# Side-chain swaps in a minibinder for a bacterial DNA 3'-5' helicase

Target helicase sequence, possibly a single domain: MDEALFQTLRAWRLEQAHAQEVPPYVVFHDSHLRAIAAHRPVTLEALSELKGVGPHKLEQYGAAVIELVRKHLGGGANDTQTQD

Starting binder: SEEEEEEAYIVGQSLKSQYKETKAFVEKKGQSKEALAKAMSEVVKVEISDAAEKIPRKLVVKNAKKALEELKKEFPEDAKVIDALIALAEEMNN

Co-folded model of the target and the binder:
């Protein structure tokens, strides 16, 4: 399980919770963030298949979550799969 | 299995972590312990239900209750709230 990605997602969730003045679980439960960290979806379609990610959350958070996953993979993960 | 036990332990630790986050949020907003109980009830339901899809429910509930008992020792002033969460976790074992 990608613990570093999970902690990145939790930090992001806390920022959203504060900005929207809602408890963190309203944004996503930990179980949902752990599923995202495990599957590391890089498309909205892949993200939408995970439990807890319905159409509303996908619309509201989907782009931000995918950006975080992609940045984590590109910034901190091996990016040597150069495909033309 | 050993992997299932580790995942169940993580659920318990997640409940403790989310309790502390939620408590801090509720207190910062000046909300009641009733609001804390309501919020954490939703967290407990989702965390146990989601984990139980992948690992044995009784193992998830066992670890959730153990973590909540530890949390009660850490926050004895919240004993009523946490006891309600323990009861909820036990109920979900059915």

All structures and binding effects here are computed predictions, and experiments might show otherwise.

## Around the target's Y25 and neighboring loop

The first variant is A39G, in binder helix 2, where A39 rests against the target's Y25. With this swap in place, the binder is predicted to outbind the starting design, and it becomes the incumbent. G39 only grazes that ring, but binder T22 now meets it, binder V43 reaches target H29, and binder Q18 hydrogen-bonds to the backbone of target D30. Removing the methyl group probably lets the helices settle closer.

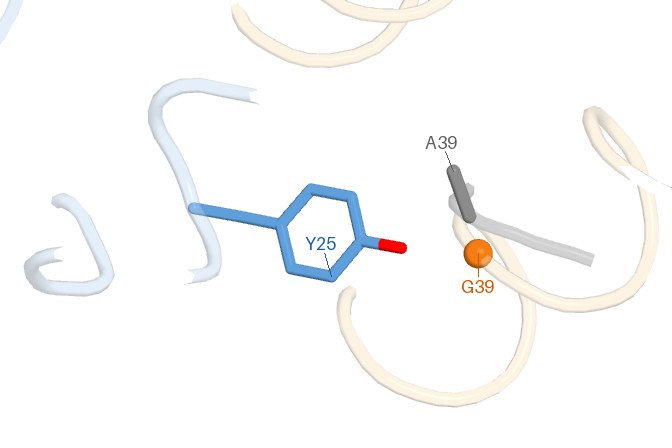
A39G beside target Y25, with the old side chain in gray, the new one in orange and the target in blue. The close-ups each come from a single predicted structure, whose polar contacts are dashed; the text counts only contacts that most of the models share.

Next is F25L+A37L+E53S. Binder F25, in helix 1, lies on the target's E21, V22 and P23 loop. In helix 2, A37 has no steady partner and E53 forms a salt bridge with target K51. Modelled binding places this variant far below the incumbent. L25 touches the same loop, L37 finds no partner, and S53 lets go of K51. Binder E21 and K29 also lose salt bridges to target R13 and E21, respectively. Weaker charge pairing may contribute, along with the smaller side chain on the loop.

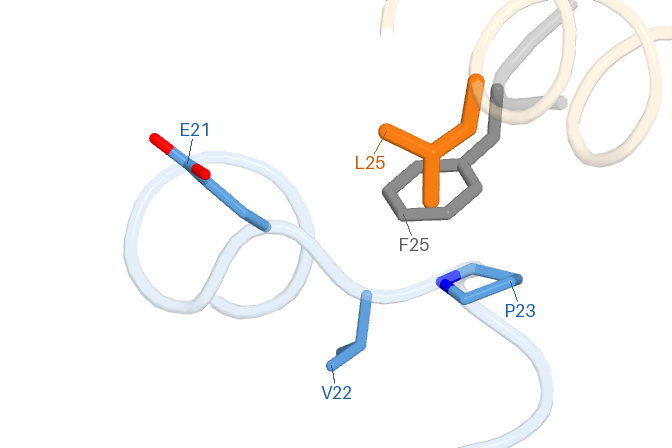
F25L with target E21, V22 and P23.

S17W+T22Y+K29R changes binder helix 1, where S17 hydrogen-bonds to target R10, T22 touches target Y25, and K29 pairs with target E21. Think of it as a large predicted downgrade. Binder R29 keeps the salt bridge, but W17 merely leans on R10, Y22 shifts to target P23, and binder V43 leaves target H29. The added rings may disturb the close fit.

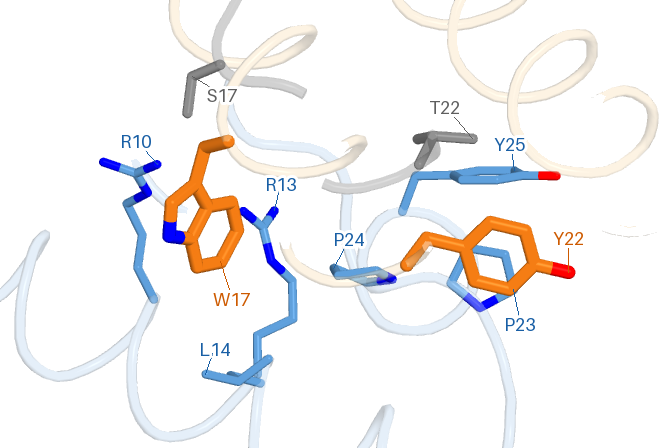
S17W and T22Y near target R10, P23 and Y25.

## From the target's E21 to S31

F25L+E42Q+E47I+D50E combines the swap facing the loop with changes along helix 2. Binder E42 touches target H29, E47 hydrogen-bonds to the backbone of target D30 and S31, and D50 hydrogen-bonds to S31. The prediction is a far looser binder than the incumbent. No reliable pose emerges, so new contacts cannot be read. Isoleucine cannot make glutamate's side-chain hydrogen bonds, which is one possible cost.

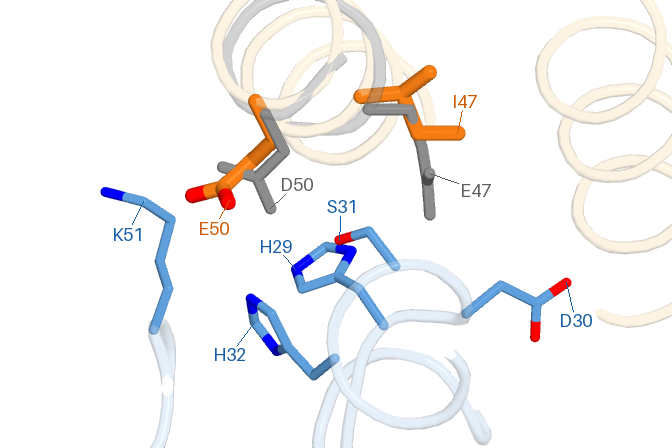
D50E and E47I, laid onto the earlier pose, near target D30, S31 and K51.

In I10V+V43I+E47Q, the outgoing I10 touches target R34, V43 sits against target Y25 and H29, and E47 holds the target backbone at D30 and S31. Here the swaps lower predicted binding. Binder V10 still reaches R34, but I43 loses H29, Q47 bonds only to S31, and binder T22 comes off Y25. A neutral amide is likely a poorer partner than a carboxylate for backbone NH groups, and the larger I43 may fit less well.

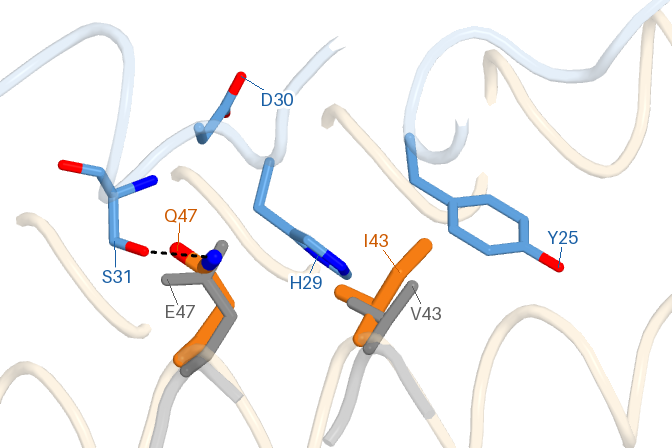
E47Q and V43I with target Y25, H29, D30 and S31.

F25L now comes alone, replacing the ring that covers target E21, V22 and P23. With it in place, the binder is predicted to fall far short of the incumbent, and its position on the target becomes uncertain. In this background, leucine seems to offer the loop too little surface. That could account for much of the loss in the earlier variants containing it.

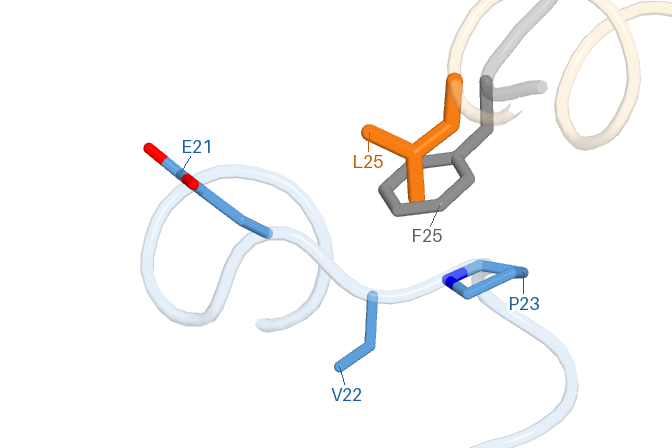
F25L beside the target loop of E21, V22 and P23.

S17E+Q18E+V43A replaces the serine bonded to target R10, the glutamine bonded to the backbone of target D30, and the valine against target Y25 and H29. The model puts it far below the incumbent. Binder E17 gains a salt bridge with R10, and E18 bonds to H29 and the D30 backbone, but both acids sit near the negatively charged D30. Binder A43 hardly reaches H29. Repulsion in this arrangement and lost packing plausibly outweigh the gains.

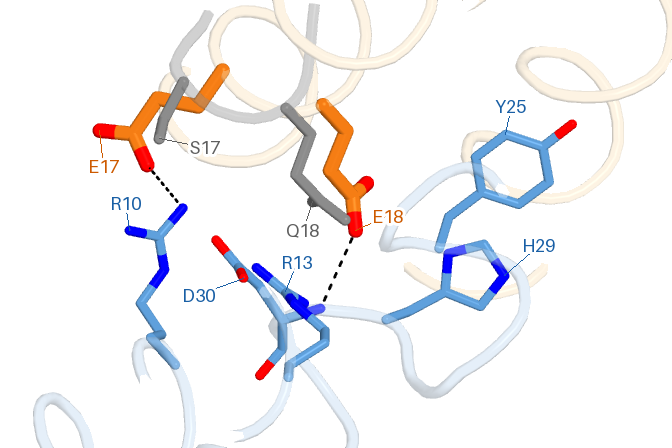
Q18E and S17E near target R10, H29 and D30.

In Q18M+E21P+E53A, the outgoing Q18 bonds to the target's D30 backbone, binder E21 pairs with target R10 and R13 and touches P24, and binder E53 pairs with target K51. This amounts to a major downgrade in expected binding, with no dependable placement. The swaps strip away polar groups, and proline may also bend binder helix 1.

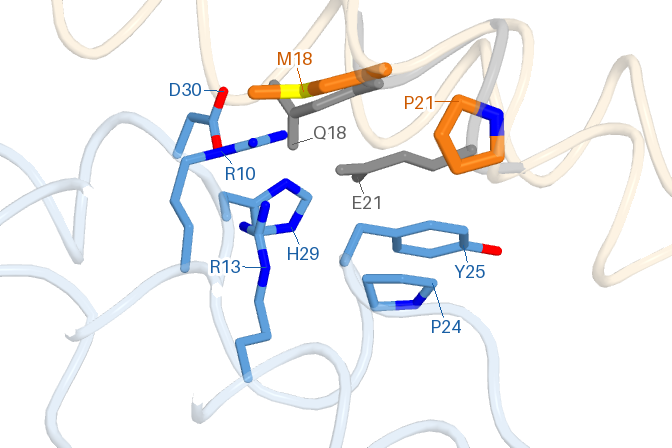
Q18M and E21P, laid onto the earlier pose, near target R10, R13 and D30.

Q18E+F25L+V26F+A37L alters binder Q18, which lies against target D30, and binder F25, which covers the target's E21 to P23 loop. Binder V26 and A37 have no lasting contacts. The variant is predicted to bind more tightly, and it becomes the incumbent with all of these swaps.

Binder L25 stays on the loop, while F26 and T22 reach target P23. Binder E18 now lies against target P24 and Y25, bonding to the Y25 backbone, with no clash of charge at D30. Binder D50 gains a salt bridge with target K51. Binder E21 loses its arginine pairings, and K29 trades its salt bridge for a bond to the backbone of target E21. The ring at 26 may make up for the one removed at 25, though no variant tests it alone.

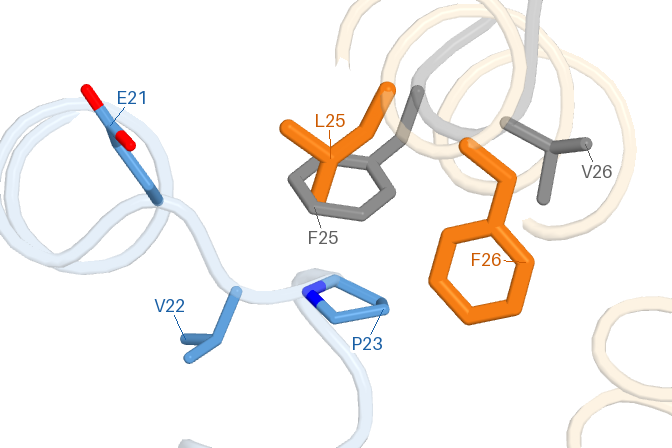
F25L and V26F with target E21, V22 and P23.

## Between the target's P23 and K51

T22Q+V43T+E47K+D50A touches both binding helices. Binder T22 rests on target P23, V43 on target Y25 and H29, E47 bonds to the target's D30 and S31 backbone, and D50 engages target S31 and K51. Here modelled binding drops sharply, and no convincing pose is found. Lysine cannot accept hydrogen bonds as E47 does, and alanine cannot pair with K51, so helix 2 may lose its hold.

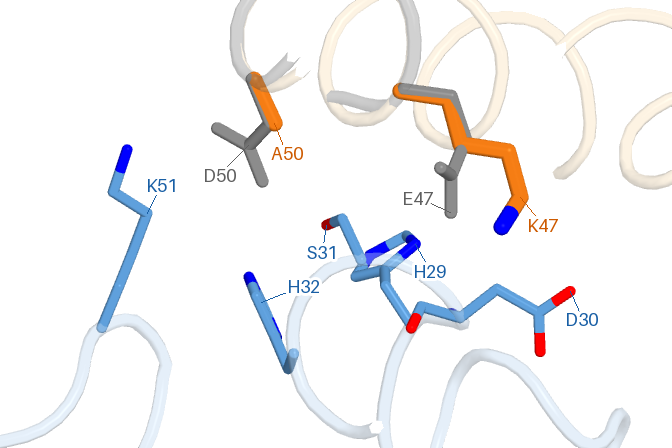
D50A and E47K, laid onto the earlier pose, near target D30, S31 and K51.

I10L+E42D+E47L+D50E replaces binder I10, which just brushes target R34, and E42, which touches target H29, along with the same acids at 47 and 50. So altered, the binder is expected to underperform the incumbent badly. Its placement is unresolved. Leucine at 47 gives up the backbone bonds, and the resized acids may miss their partners despite keeping their charge.

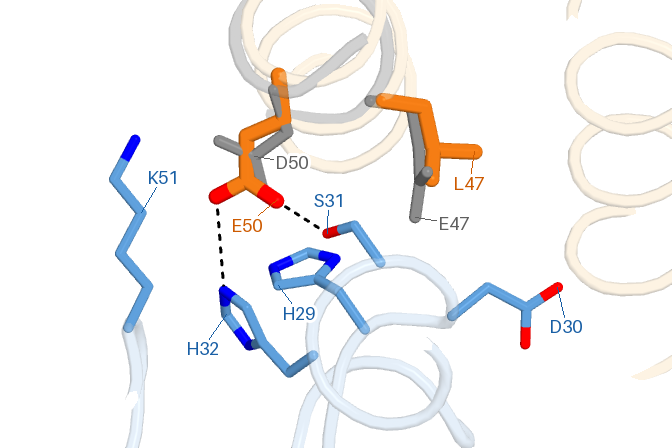
D50E and E47L near target D30, S31 and K51.

E21D+D50S+E53D shortens binder E21, which touches target P24, D50, which holds target S31 and K51, and E53, which also pairs with K51. Its computed binding lands far below the incumbent's. Much survives: D21 touches P24, S50 bonds to S31, and D53 pairs with K51. Position 50 loses its salt bridge and packing, but the contacts do not fully explain so large a drop.

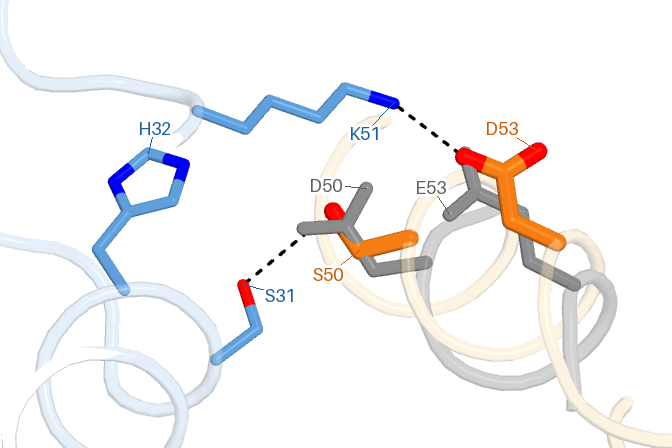
D50S and E53D with target S31, H32 and K51.

In T22V+L25F+E47H, the outgoing T22 touches target P23, L25 covers the target's E21 to P23 loop, and E47 bonds to the target's D30 and S31 backbone. This is a steep downgrade in predicted binding. Binder F25 extends its contact to target P24, V22 moves to target Y25, and H47 keeps the backbone bond only at S31. Binder E18 leaves P24 and Y25 for target R13, and binder S14 switches its hydrogen bond from target D30 to R34. Helix 1 seems to shift, so restoring F25 in this company does not assure a better fit.

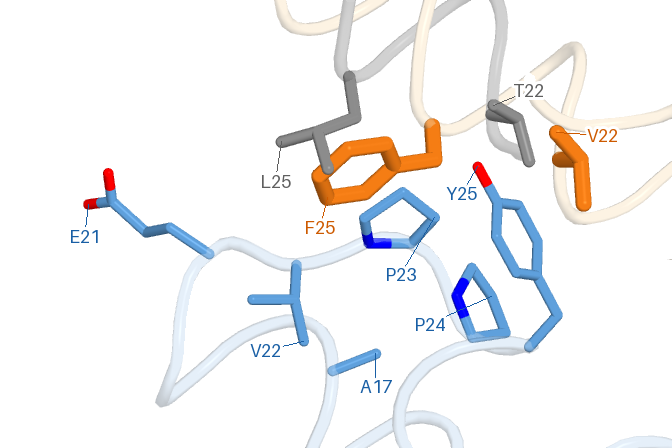
L25F and T22V along target E21 to Y25.

E18Y+T22I+G39I enlarges binder E18, which lies on target P24 and Y25, T22, which meets target P23, and G39, which skims Y25. The forecast is much looser binding than the incumbent's, without a trustworthy pose. Crowding around Y25 is a reasonable guess, since even alanine at 39 is less favored than glycine.

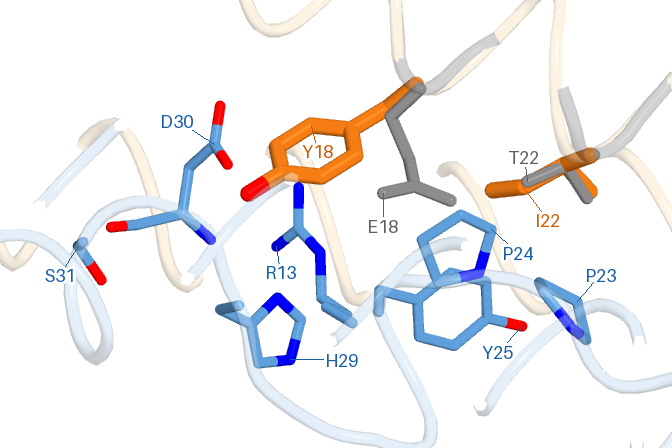
E18Y and T22I, laid onto the earlier pose, near target P23, P24 and Y25.

E42D+E47Q+D50L changes the helix 2 acids that face target H29, the D30 and S31 backbone, and K51. Here predicted binding falls a long way, and the model cannot place the binder with confidence. Removing the charges at 47 and 50 probably leaves this polar patch without suitable partners.

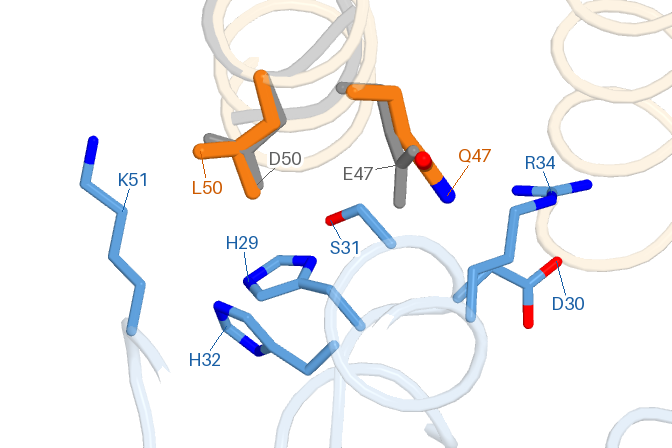
D50L and E47Q near target D30, S31 and K51.

D50G removes only the side chain that hydrogen-bonds to target S31 and forms a salt bridge with target K51. With this swap, the binder is predicted to underperform the incumbent. G50 makes no steady contact, suggesting that the aspartate's interactions help, although glycine may also loosen the helix. The loss is milder than in the combined variants that change D50, so their other swaps or replacement side chains likely add costs.

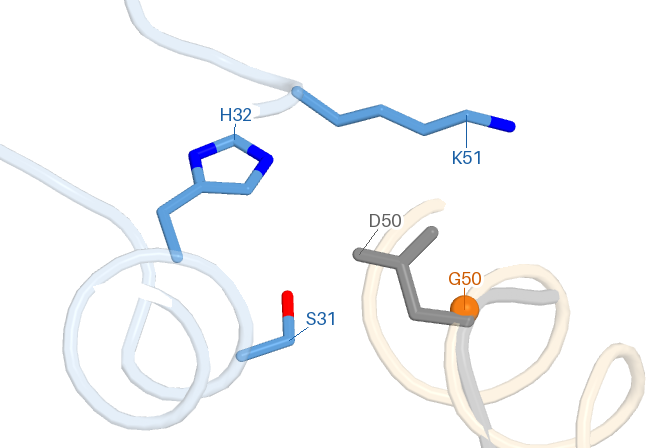
D50G with target S31, H32 and K51.

## Binder helix 1 and its surroundings

L15I+Y19F+K66E changes L15 and Y19 in binder helix 1 and K66 in helix 3, none of which steadily touches the target. Modelled binding places it above the incumbent, and the swaps are carried forward together. The new residues make no steady target contact either, but binder E42 gains a hydrogen bond to target H29. A small adjustment within the binder may be responsible, though the contacts cannot say which swap matters.

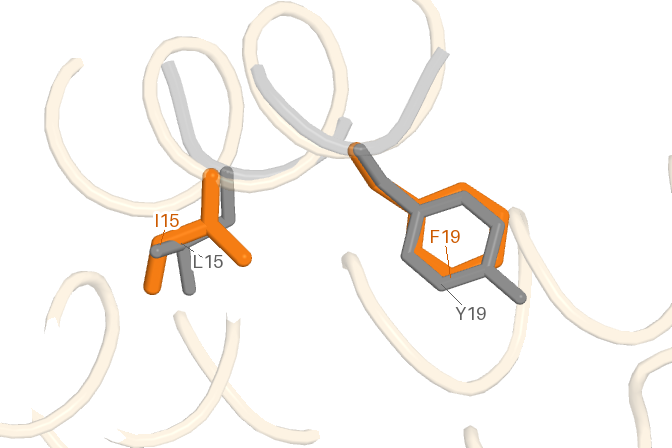
L15I and Y19F, with no target residue close enough to be drawn.

S14H+E21R+T22E+V43Y replaces binder S14, bonded to target D30, binder E21 and T22, resting on target P24 and P23, and V43, set against target Y25 and H29. It is a large downgrade in expected binding, and no clear pose results. Bulky rings at 14 and 43 may not fit, and arginine at 21 could be repelled by the target's nearby R10 and R13.

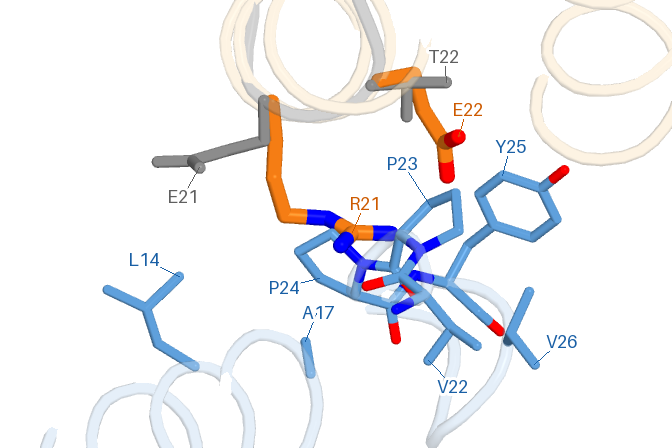
E21R and T22E, laid onto the earlier pose, near target P23, P24 and Y25.

## What the target asks of a binder

The best design carries L15I+Q18E+Y19F+F25L+V26F+A37L+G39 in place of the original residues, with G39 coming from A39G, and also K66E. It is predicted to bind far better than the start, with a confidently modelled interface.

Its sequence: SEEEEEEAYIVGQSIKSEFKETKALFEKKGQSKEALLKGMSEVVKVEISDAAEKIPRKLVVKNAKEALEELKKEFPEDAKVIDALIALAEEMNN

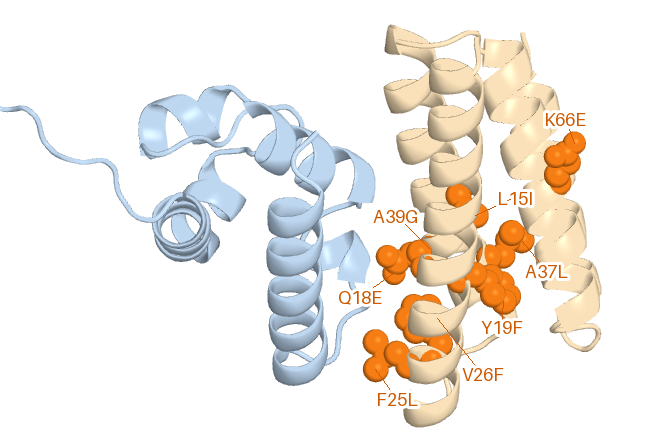
The final complex, with the target in pale blue, the binder in pale orange and side chains that differ from the start as orange spheres.

The predictions favor close packing over the target's E21 to Y25 stretch and H29. Binder L25 and F26 give nonpolar cover to the loop, T22 meets target P23, and E18 lies on target P24 and Y25 while bonding to the backbone. Leucine at 25 and glutamate at 18 are favored only in the combination that brings F26 and L37. On helix 2, the model prefers glycine at 39 and retains compact valines at 43 and 46, with E42 bonding to target H29.

Around this packing, the favored design uses polar side chains: serines at binder 14 and 17 for target D30 and R10, glutamate at 47 for the target's D30 and S31 backbone, aspartate at 50 for target S31 and K51, and glutamate at 53 for K51. Of these, only D50 is tested alone, although every variant that replaces E47 is predicted to bind less well.

Judging mostly from combined swaps, the predictions discourage extra bulk at binder 14, 17, 22, 39 and 43, proline within helix 1, acids crowded against target D30, and removing or resizing the helix 2 acids. They also disfavor shrinking the side chain at 25 without other cover for the loop.